The target was an RNase H type-1 domain-containing protein from Juglandaceae.

Target sequence: MQYPSPPMVIHWQAPLVDWYKINWDGAVHKDKGLIGIGVVIRDRSGQVIATLRQKEKLYPDPLLAESYGALQAVKLAREIGLHQVILEGDSLQVTKALVEDREALSSSSIFCSEARYFLKLFAKWEVSHVRRNDNHIAYLLAKDTLIITDQIVTMENPPSCIHAFI

Starting minibinder: MPPPRTIEEIKASLLLELRDEPDGVLVTATAKDGREYQEPELLASLGLPPTTDPEESEAFFFSLARAKLALRRR

This is the structural model for those sequences.
């Protein structure tokens, strides 16, 4: 075998049209002054498509962690090119803020407002509040941020902390 | 010498990871047979120039991710 044709470039392909379910959770690490964000994205058959674990130096408040987590979940879904998404979280306050068009002056409402801006860029989107037991994978990812450096994103490579639940 | 890999072969078979560290961004891919590829090897196999810019590495990762997702619908 001689050298083949010139190396192929990455081809841009048409966006995915299927629905994807995005679960997120925010954890607080009070003793360390940090928050941890966990995101899992699954296709309609339940296969894990992507995960995010992100440690962030923000004031360790539950509402702030949840609202920042929502923003990061939406941004990940945008980055990987999803067009139709269902965003699920276990904070009623944040899930309502993501769909309500009202003005607020808190840091958490700023994150929700920015997340709402990105949500409107999807072809189709929904936000749903779920019980904590139905959000457990995202919770485990958020807790796992205690042992990572900054941030890890995986594509179809679920981390070991969630293997028992997938 | 083994033939160069196509983008489709790389996208379809690889488990991707982006790890953000204080001193840079690490892009790795793992084949189903367990072989691991680092970003410089991946770029070279695709005919792309090397980079030391973390923003370029992150953009490369997400371009692979989008391509991989497009193929899995097959």
């Amino acid at each position: 075998m001689q050298y083949p044709s010139p190396p192929m470039v990455i081809h841009w392909q048409a966006p995915l049209v299927d629905w994807y379910k995005i679960n997120w959770d925010g954890a607080v690490h009070k003793d360390k002054g940090l928050i941890g964000i966990g995101v899992v994205i699954r296709d309609r058959s339940g296969q894990v498509i992507a995960t995010l674990r992100q440690k962030e130096k923000l004031y360790p408040d539950p509402l702030l962690a949840e609202s920042y987590g929502a923003l990061q979940a939406v941004k990940l879904a945008r980055e990987i090119g999803l067009h139709q998404v269902i965003l699920e979280g276990d904070s009623l306050q944040v899930t309502k803020a993501l769909v309500e068009d009202r003005e607020a002056l808190s840091s958490s409402s700023i994150f929700c407002s920015e997340a709402r801006y990105f949500l409107k860029l999807f072809a189709k989107w929904e936000v749903s509040h779920v019980r904590r037991n139905d959000n457990h994978i995202a919770y485990l990812l958020a807790k796992d941020t205690l042992i990572i450096t900054d941030q890890i994103v995986t594509m179809e490579n679920p981390p070991s902390c969630i293997h028992a639940f997938i | 010498m083994p033939p160069p890999r196509t983008i489709e072969e790389i996208k379809a078979s690889l488990l991707l990871e982006l790890r953000d560290e204080p001193d840079g961004v690490l892009v790795t891919a793992t084949a189903k047979d367990g072989r691991e590829y680092q970003e410089p090897e991946l770029l070279a196999s695709l005919g792309l120039p090397p980079t030391t810019d973390p923003e370029e590495s992150e953009a490369f990762f997400f371009s692979l991710a989008r391509a991989k997702l497009a193929l899995r619908r097959r």

All structures and binding effects here were predicted from computer models, not measured.

## Mutant 1: L15->W and K68->R

Following L15->W and K68->R, the target was predicted to be bound about as well as by the starting design, which was kept. On the binder's first strand, L15 had touched target E156 and N157, while tryptophan touched only N157. On its third helix, arginine preserved lysine's salt bridge to target E156, suggesting that either positive side chain can serve there.

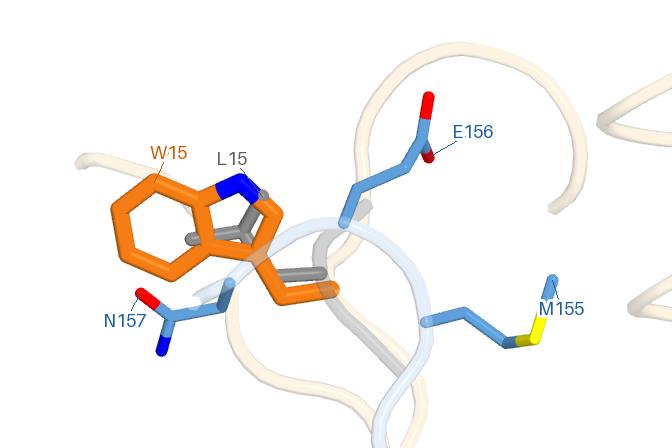
L15->W beside target M155, E156 and N157, with the old side chain gray, the new one orange and target residues blue. Here and below, any dashes link polar atoms that lie close in one sampled model; the discussion ignores those that don't recur across predictions.

## Mutant 2: L16->I and E17->Y

Upon L16->I and E17->Y, the modelled complex formed far less readily, and both were dropped. Binder L16 had rested against target M155 and hydrogen bonded to it backbone to backbone, while binder E17 lay against target I152. The mutant could not be placed reliably. A beta-branched residue next to a bulky ring may have disturbed the strand pairing, but neither substitution was tested alone.

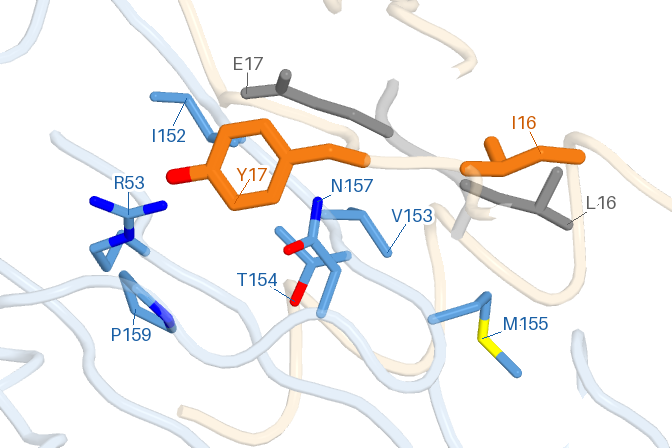
L16->I and E17->Y overlaid on the earlier pose, near target I152, V153, T154 and M155.

## Mutant 3: D20->R

Where D20->R was made, predicted affinity climbed, and this became the best design so far. The aspartate, on the first strand, had put a negative charge near target D150. Arginine instead lay against D150, kept the backbone pairing with target Q151 and added a backbone hydrogen bond to target T149. Relief of charge repulsion is the likely explanation.

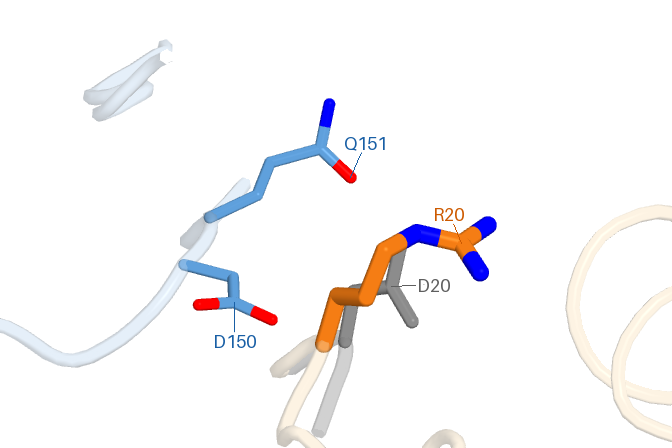
D20->R with target D150 and Q151.

## Mutant 4: L15->N

For L15->N, the prediction was roughly equal affinity, so leucine stayed. Both side chains touched target N157 from the first strand, although binder F61 lost contact with target M155. Since a small polar residue did about as well, position 15 apparently did not depend on hydrophobic burial.

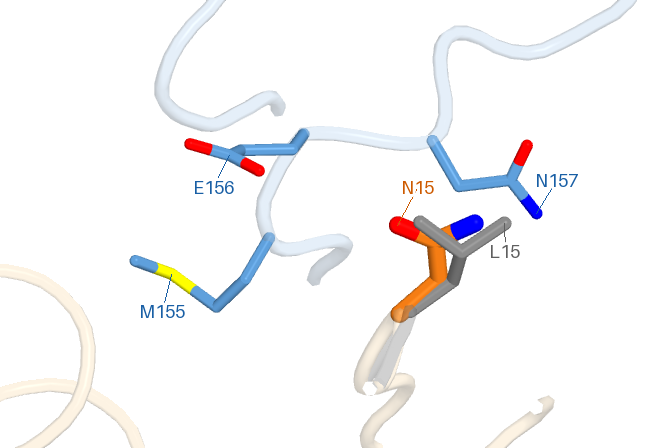
L15->N alongside target M155, E156 and N157.

## Mutant 5: L18->R

Modelling suggested that, upon L18->R, the binder lost affinity, and the substitution was discarded. Leucine had nestled against target V153 in the middle of the paired strand. Arginine kept the backbone pairing and hydrogen bonded to target Q151, but gave up that nonpolar contact. Binder R20 also lost its bond to target T149. The new polar interaction probably could not make up for these losses.

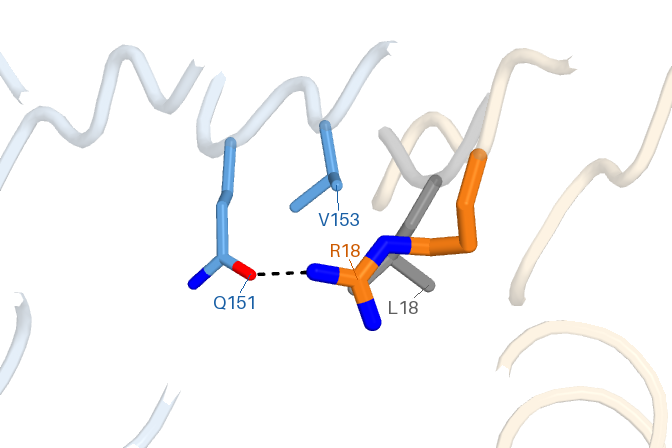
L18->R near target Q151 and V153.

## Mutant 6: L15->R and L69->I

Following L15->R and L69->I, the target was predicted to be bound better than by the best design so far, and both were carried forward. On the strand, arginine reached the acidic target E156 as well as N157. On the third helix, isoleucine kept leucine's contact with target M155 and, in this model, traded target I49 and I80 for L82.

Nearby, binder K68 gained contact with target M155, and binder R72 hydrogen bonded to target Y20. Better charge matching or a better seated helix could explain the gain, and neither substitution can be credited alone.

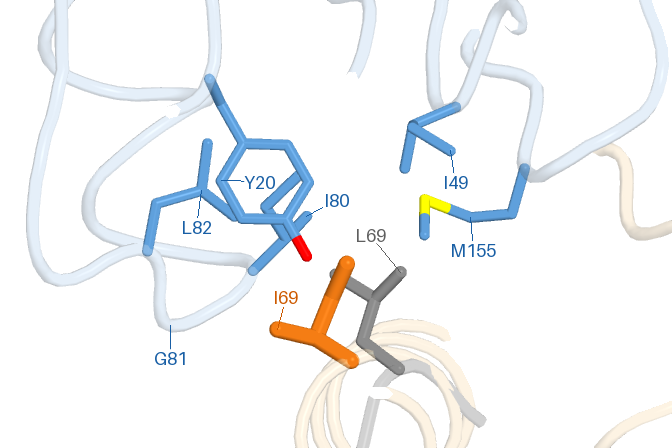
L69->I among target I49, I80, L82 and M155.

## Mutant 7: A12->N and P22->E

Upon A12->N and P22->E, the modelled complex formed about as readily, and neither was retained. A12, in the binder's first helix, had only grazed target E156, and asparagine found no lasting partner. At loop position 22, proline and glutamate both just brushed target D150, perhaps too lightly for the added negative charge to matter.

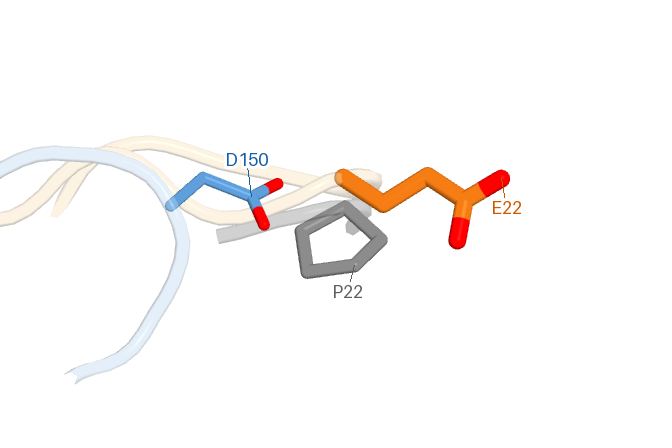
P22->E beside target D150.

## Mutant 8: F62->L

Where F62->L was made, predicted affinity was roughly preserved, and phenylalanine stayed. From the third helix, its ring had covered target L76, E79 and I80, whereas leucine reached only E79. Binder L18 also lost its side-chain contact with target V153. The contacts do not explain why this thinner interface was tolerated.

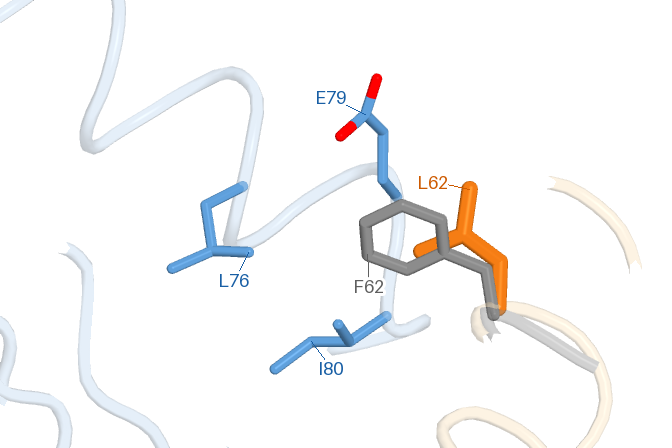
F62->L with target L76, E79 and I80.

## Mutant 9: K11->A

K11->A gave a predicted affinity gain and joined the best design so far. Neither residue at this first-helix position made a persistent target contact, and the only other change was a lost hydrogen bond between binder R20 and target Q151. The contacts do not account for the gain, though alanine's preference for helices might have helped the binder's own fold.

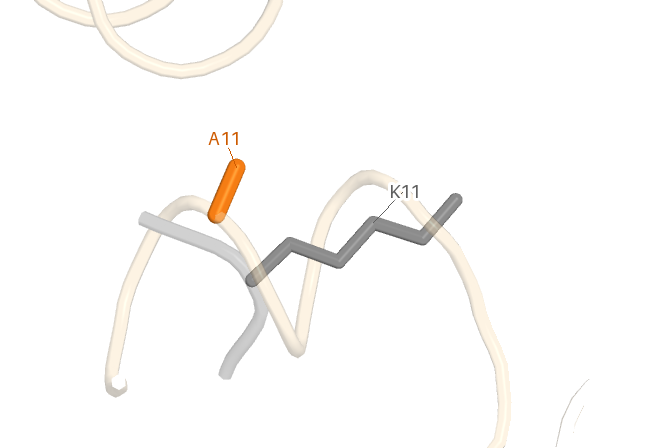
K11->A, with no target residue close enough to draw.

## Mutant 10: T52->S

Modelling suggested that, upon T52->S, the binder retained about the same affinity, so threonine was kept. Neither side chain engaged the target from this loop. Hydrogen bonds appeared elsewhere, from binder R20 to target Q151 and from binder R73 to target H83, without evident benefit.

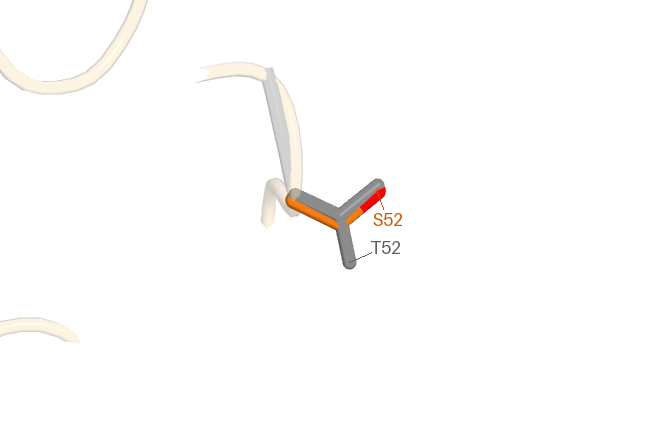
T52->S, with no target residue in drawing range.

## Mutant 11: K68->A and R73->A

Following K68->A and R73->A, predicted binding was weaker than for the best design so far, and both were rejected. On the third helix, K68 had touched target M155 and formed a salt bridge with target E156. Binder R73 had leaned on target H83 and hydrogen bonded to the backbone of target G81. The alanines made none of these contacts, which plausibly explains the loss, although their individual shares are unknown.

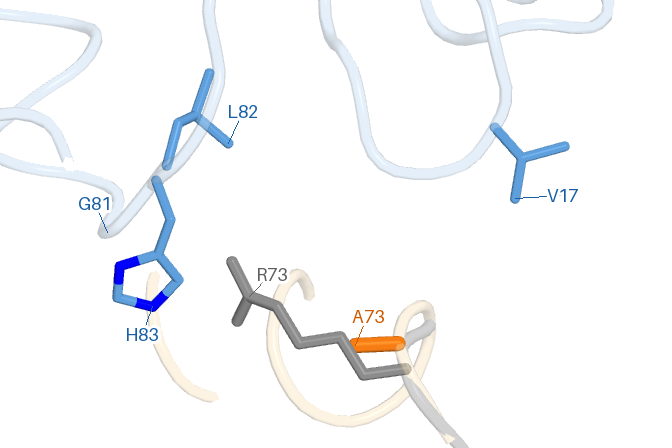
R73->A near target G81, L82 and H83.

## Mutant 12: E21->H

Upon E21->H, the complex was predicted to form about as readily, and glutamate remained. At the end of the first strand, it had only skimmed target T149 and D150, while histidine settled against D150. Removing this acid may have mattered little because it was so loosely engaged to begin with.

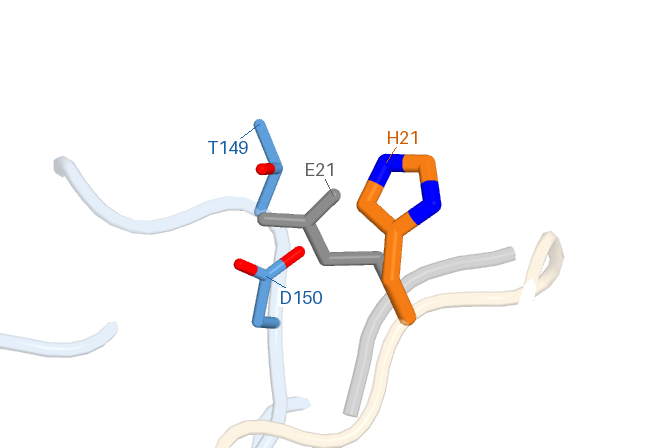
E21->H beside target T149 and D150.

## Mutant 13: R66->Y and I69->F

Where R66->Y and I69->F were made, predicted affinity fell steeply, and neither was kept. Binder R66 had held target E79 through a salt bridge and a hydrogen bond to its backbone. Binder I69 had fitted against target I80, L82 and M155. No dependable binding arrangement emerged for the mutant. Losing the charge, crowding the third helix with aromatic rings, or both could have been responsible.

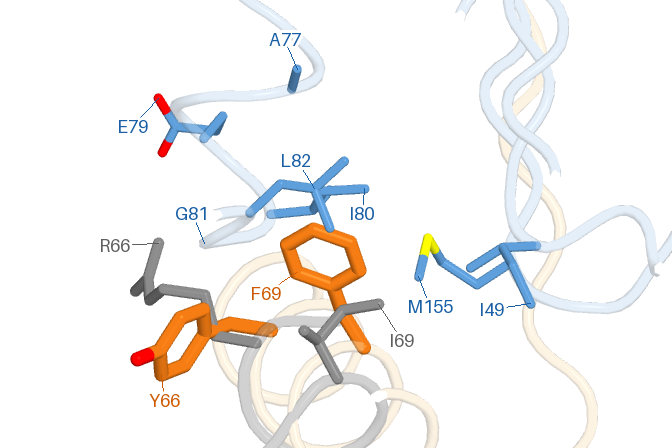
R66->Y and I69->F overlaid on the earlier pose, near target E79, I80, L82 and M155.

## Mutant 14: E17->T and R19->Y

E17->T with R19->Y came out near parity in predicted affinity, and the pair was not adopted. Both original strand residues had rested against target I152. Tyrosine maintained that contact, while threonine instead hydrogen bonded to target N157. Both newcomers suit strands, which may explain the tolerance.

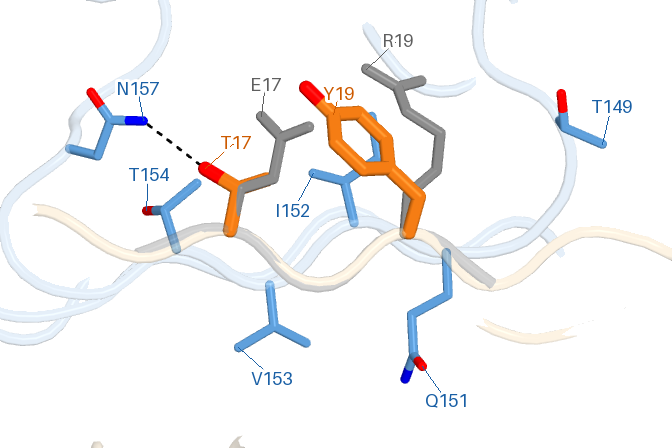
E17->T and R19->Y with target I152, T154 and N157.

## Mutant 15: S13->A and E58->R

Modelling suggested that, upon S13->A and E58->R, affinity held roughly steady, leaving the best design so far unchanged. Position 13, in the first helix, had no stable target contact either way. On the third helix, arginine replaced an unengaged glutamate, forming a salt bridge with target E79 and a hydrogen bond to target Q151. However, binder R66 lost its own bridge to E79, so the interaction may simply have changed hands.

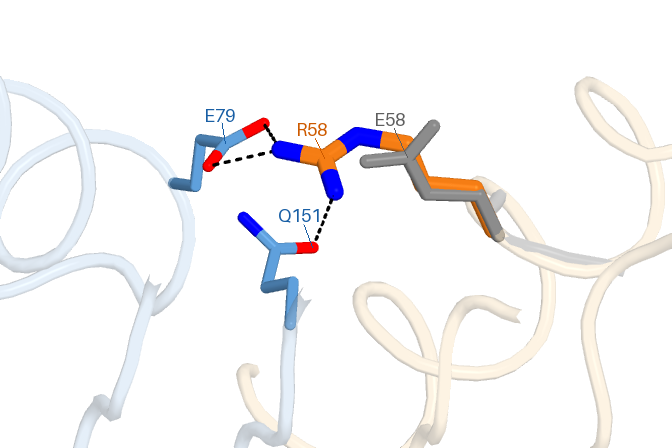
E58->R near target E79 and Q151.

## Mutant 16: A67->E

Following A67->E, the target was predicted to be bound about as well as before, and alanine was retained. Although its neighbours on the third helix met the target, position 67 made no sustained contact with either side chain, which probably left room for the charge.

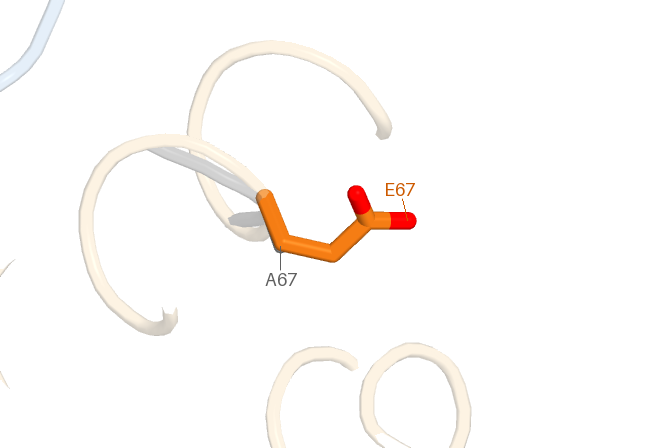
A67->E, with no target residue near enough to show.

## The overall best design and what the target favors

The overall best design carried K11->A, L15->R, D20->R and L69->I. It had a confidently modelled interface and was predicted to bind far better than the start.

Final sequence: MPPPRTIEEIAASLRLELRREPDGVLVTATAKDGREYQEPELLASLGLPPTTDPEESEAFFFSLARAKIALRRR

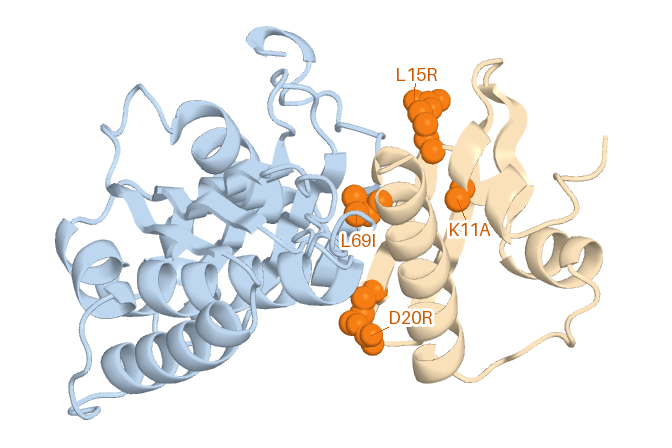
The whole final complex, with the target pale blue, the binder pale orange and side chains that differ from the start as orange spheres.

The predictions favored a binder strand pairing its backbone with target Q151, V153 and M155 through positions 20, 18 and 16. Leucine at 16 and 18 supplied nonpolar contact, and arginine did better than aspartate at 20, beside target D150. Binder positions 15, 17, 19 and 21 accepted other side chains in at least some combinations.

They also favored a helix covering target I80, L82 and M155 with nonpolar residues: binder F61, F62, A65 and I69, with leucine tolerated at 62. Around that patch, long positive side chains suited the target's acids and exposed backbone. Binder R66 met target E79, binder K68 and R72 met target E156, R72 also reached target D43, and binder R73 bonded to target G81.

The predictions argued against aspartate at binder position 20, arginine at 18, and three paired changes: isoleucine at 16 with tyrosine at 17, alanines at 68 and 73, and aromatic rings at 66 and 69.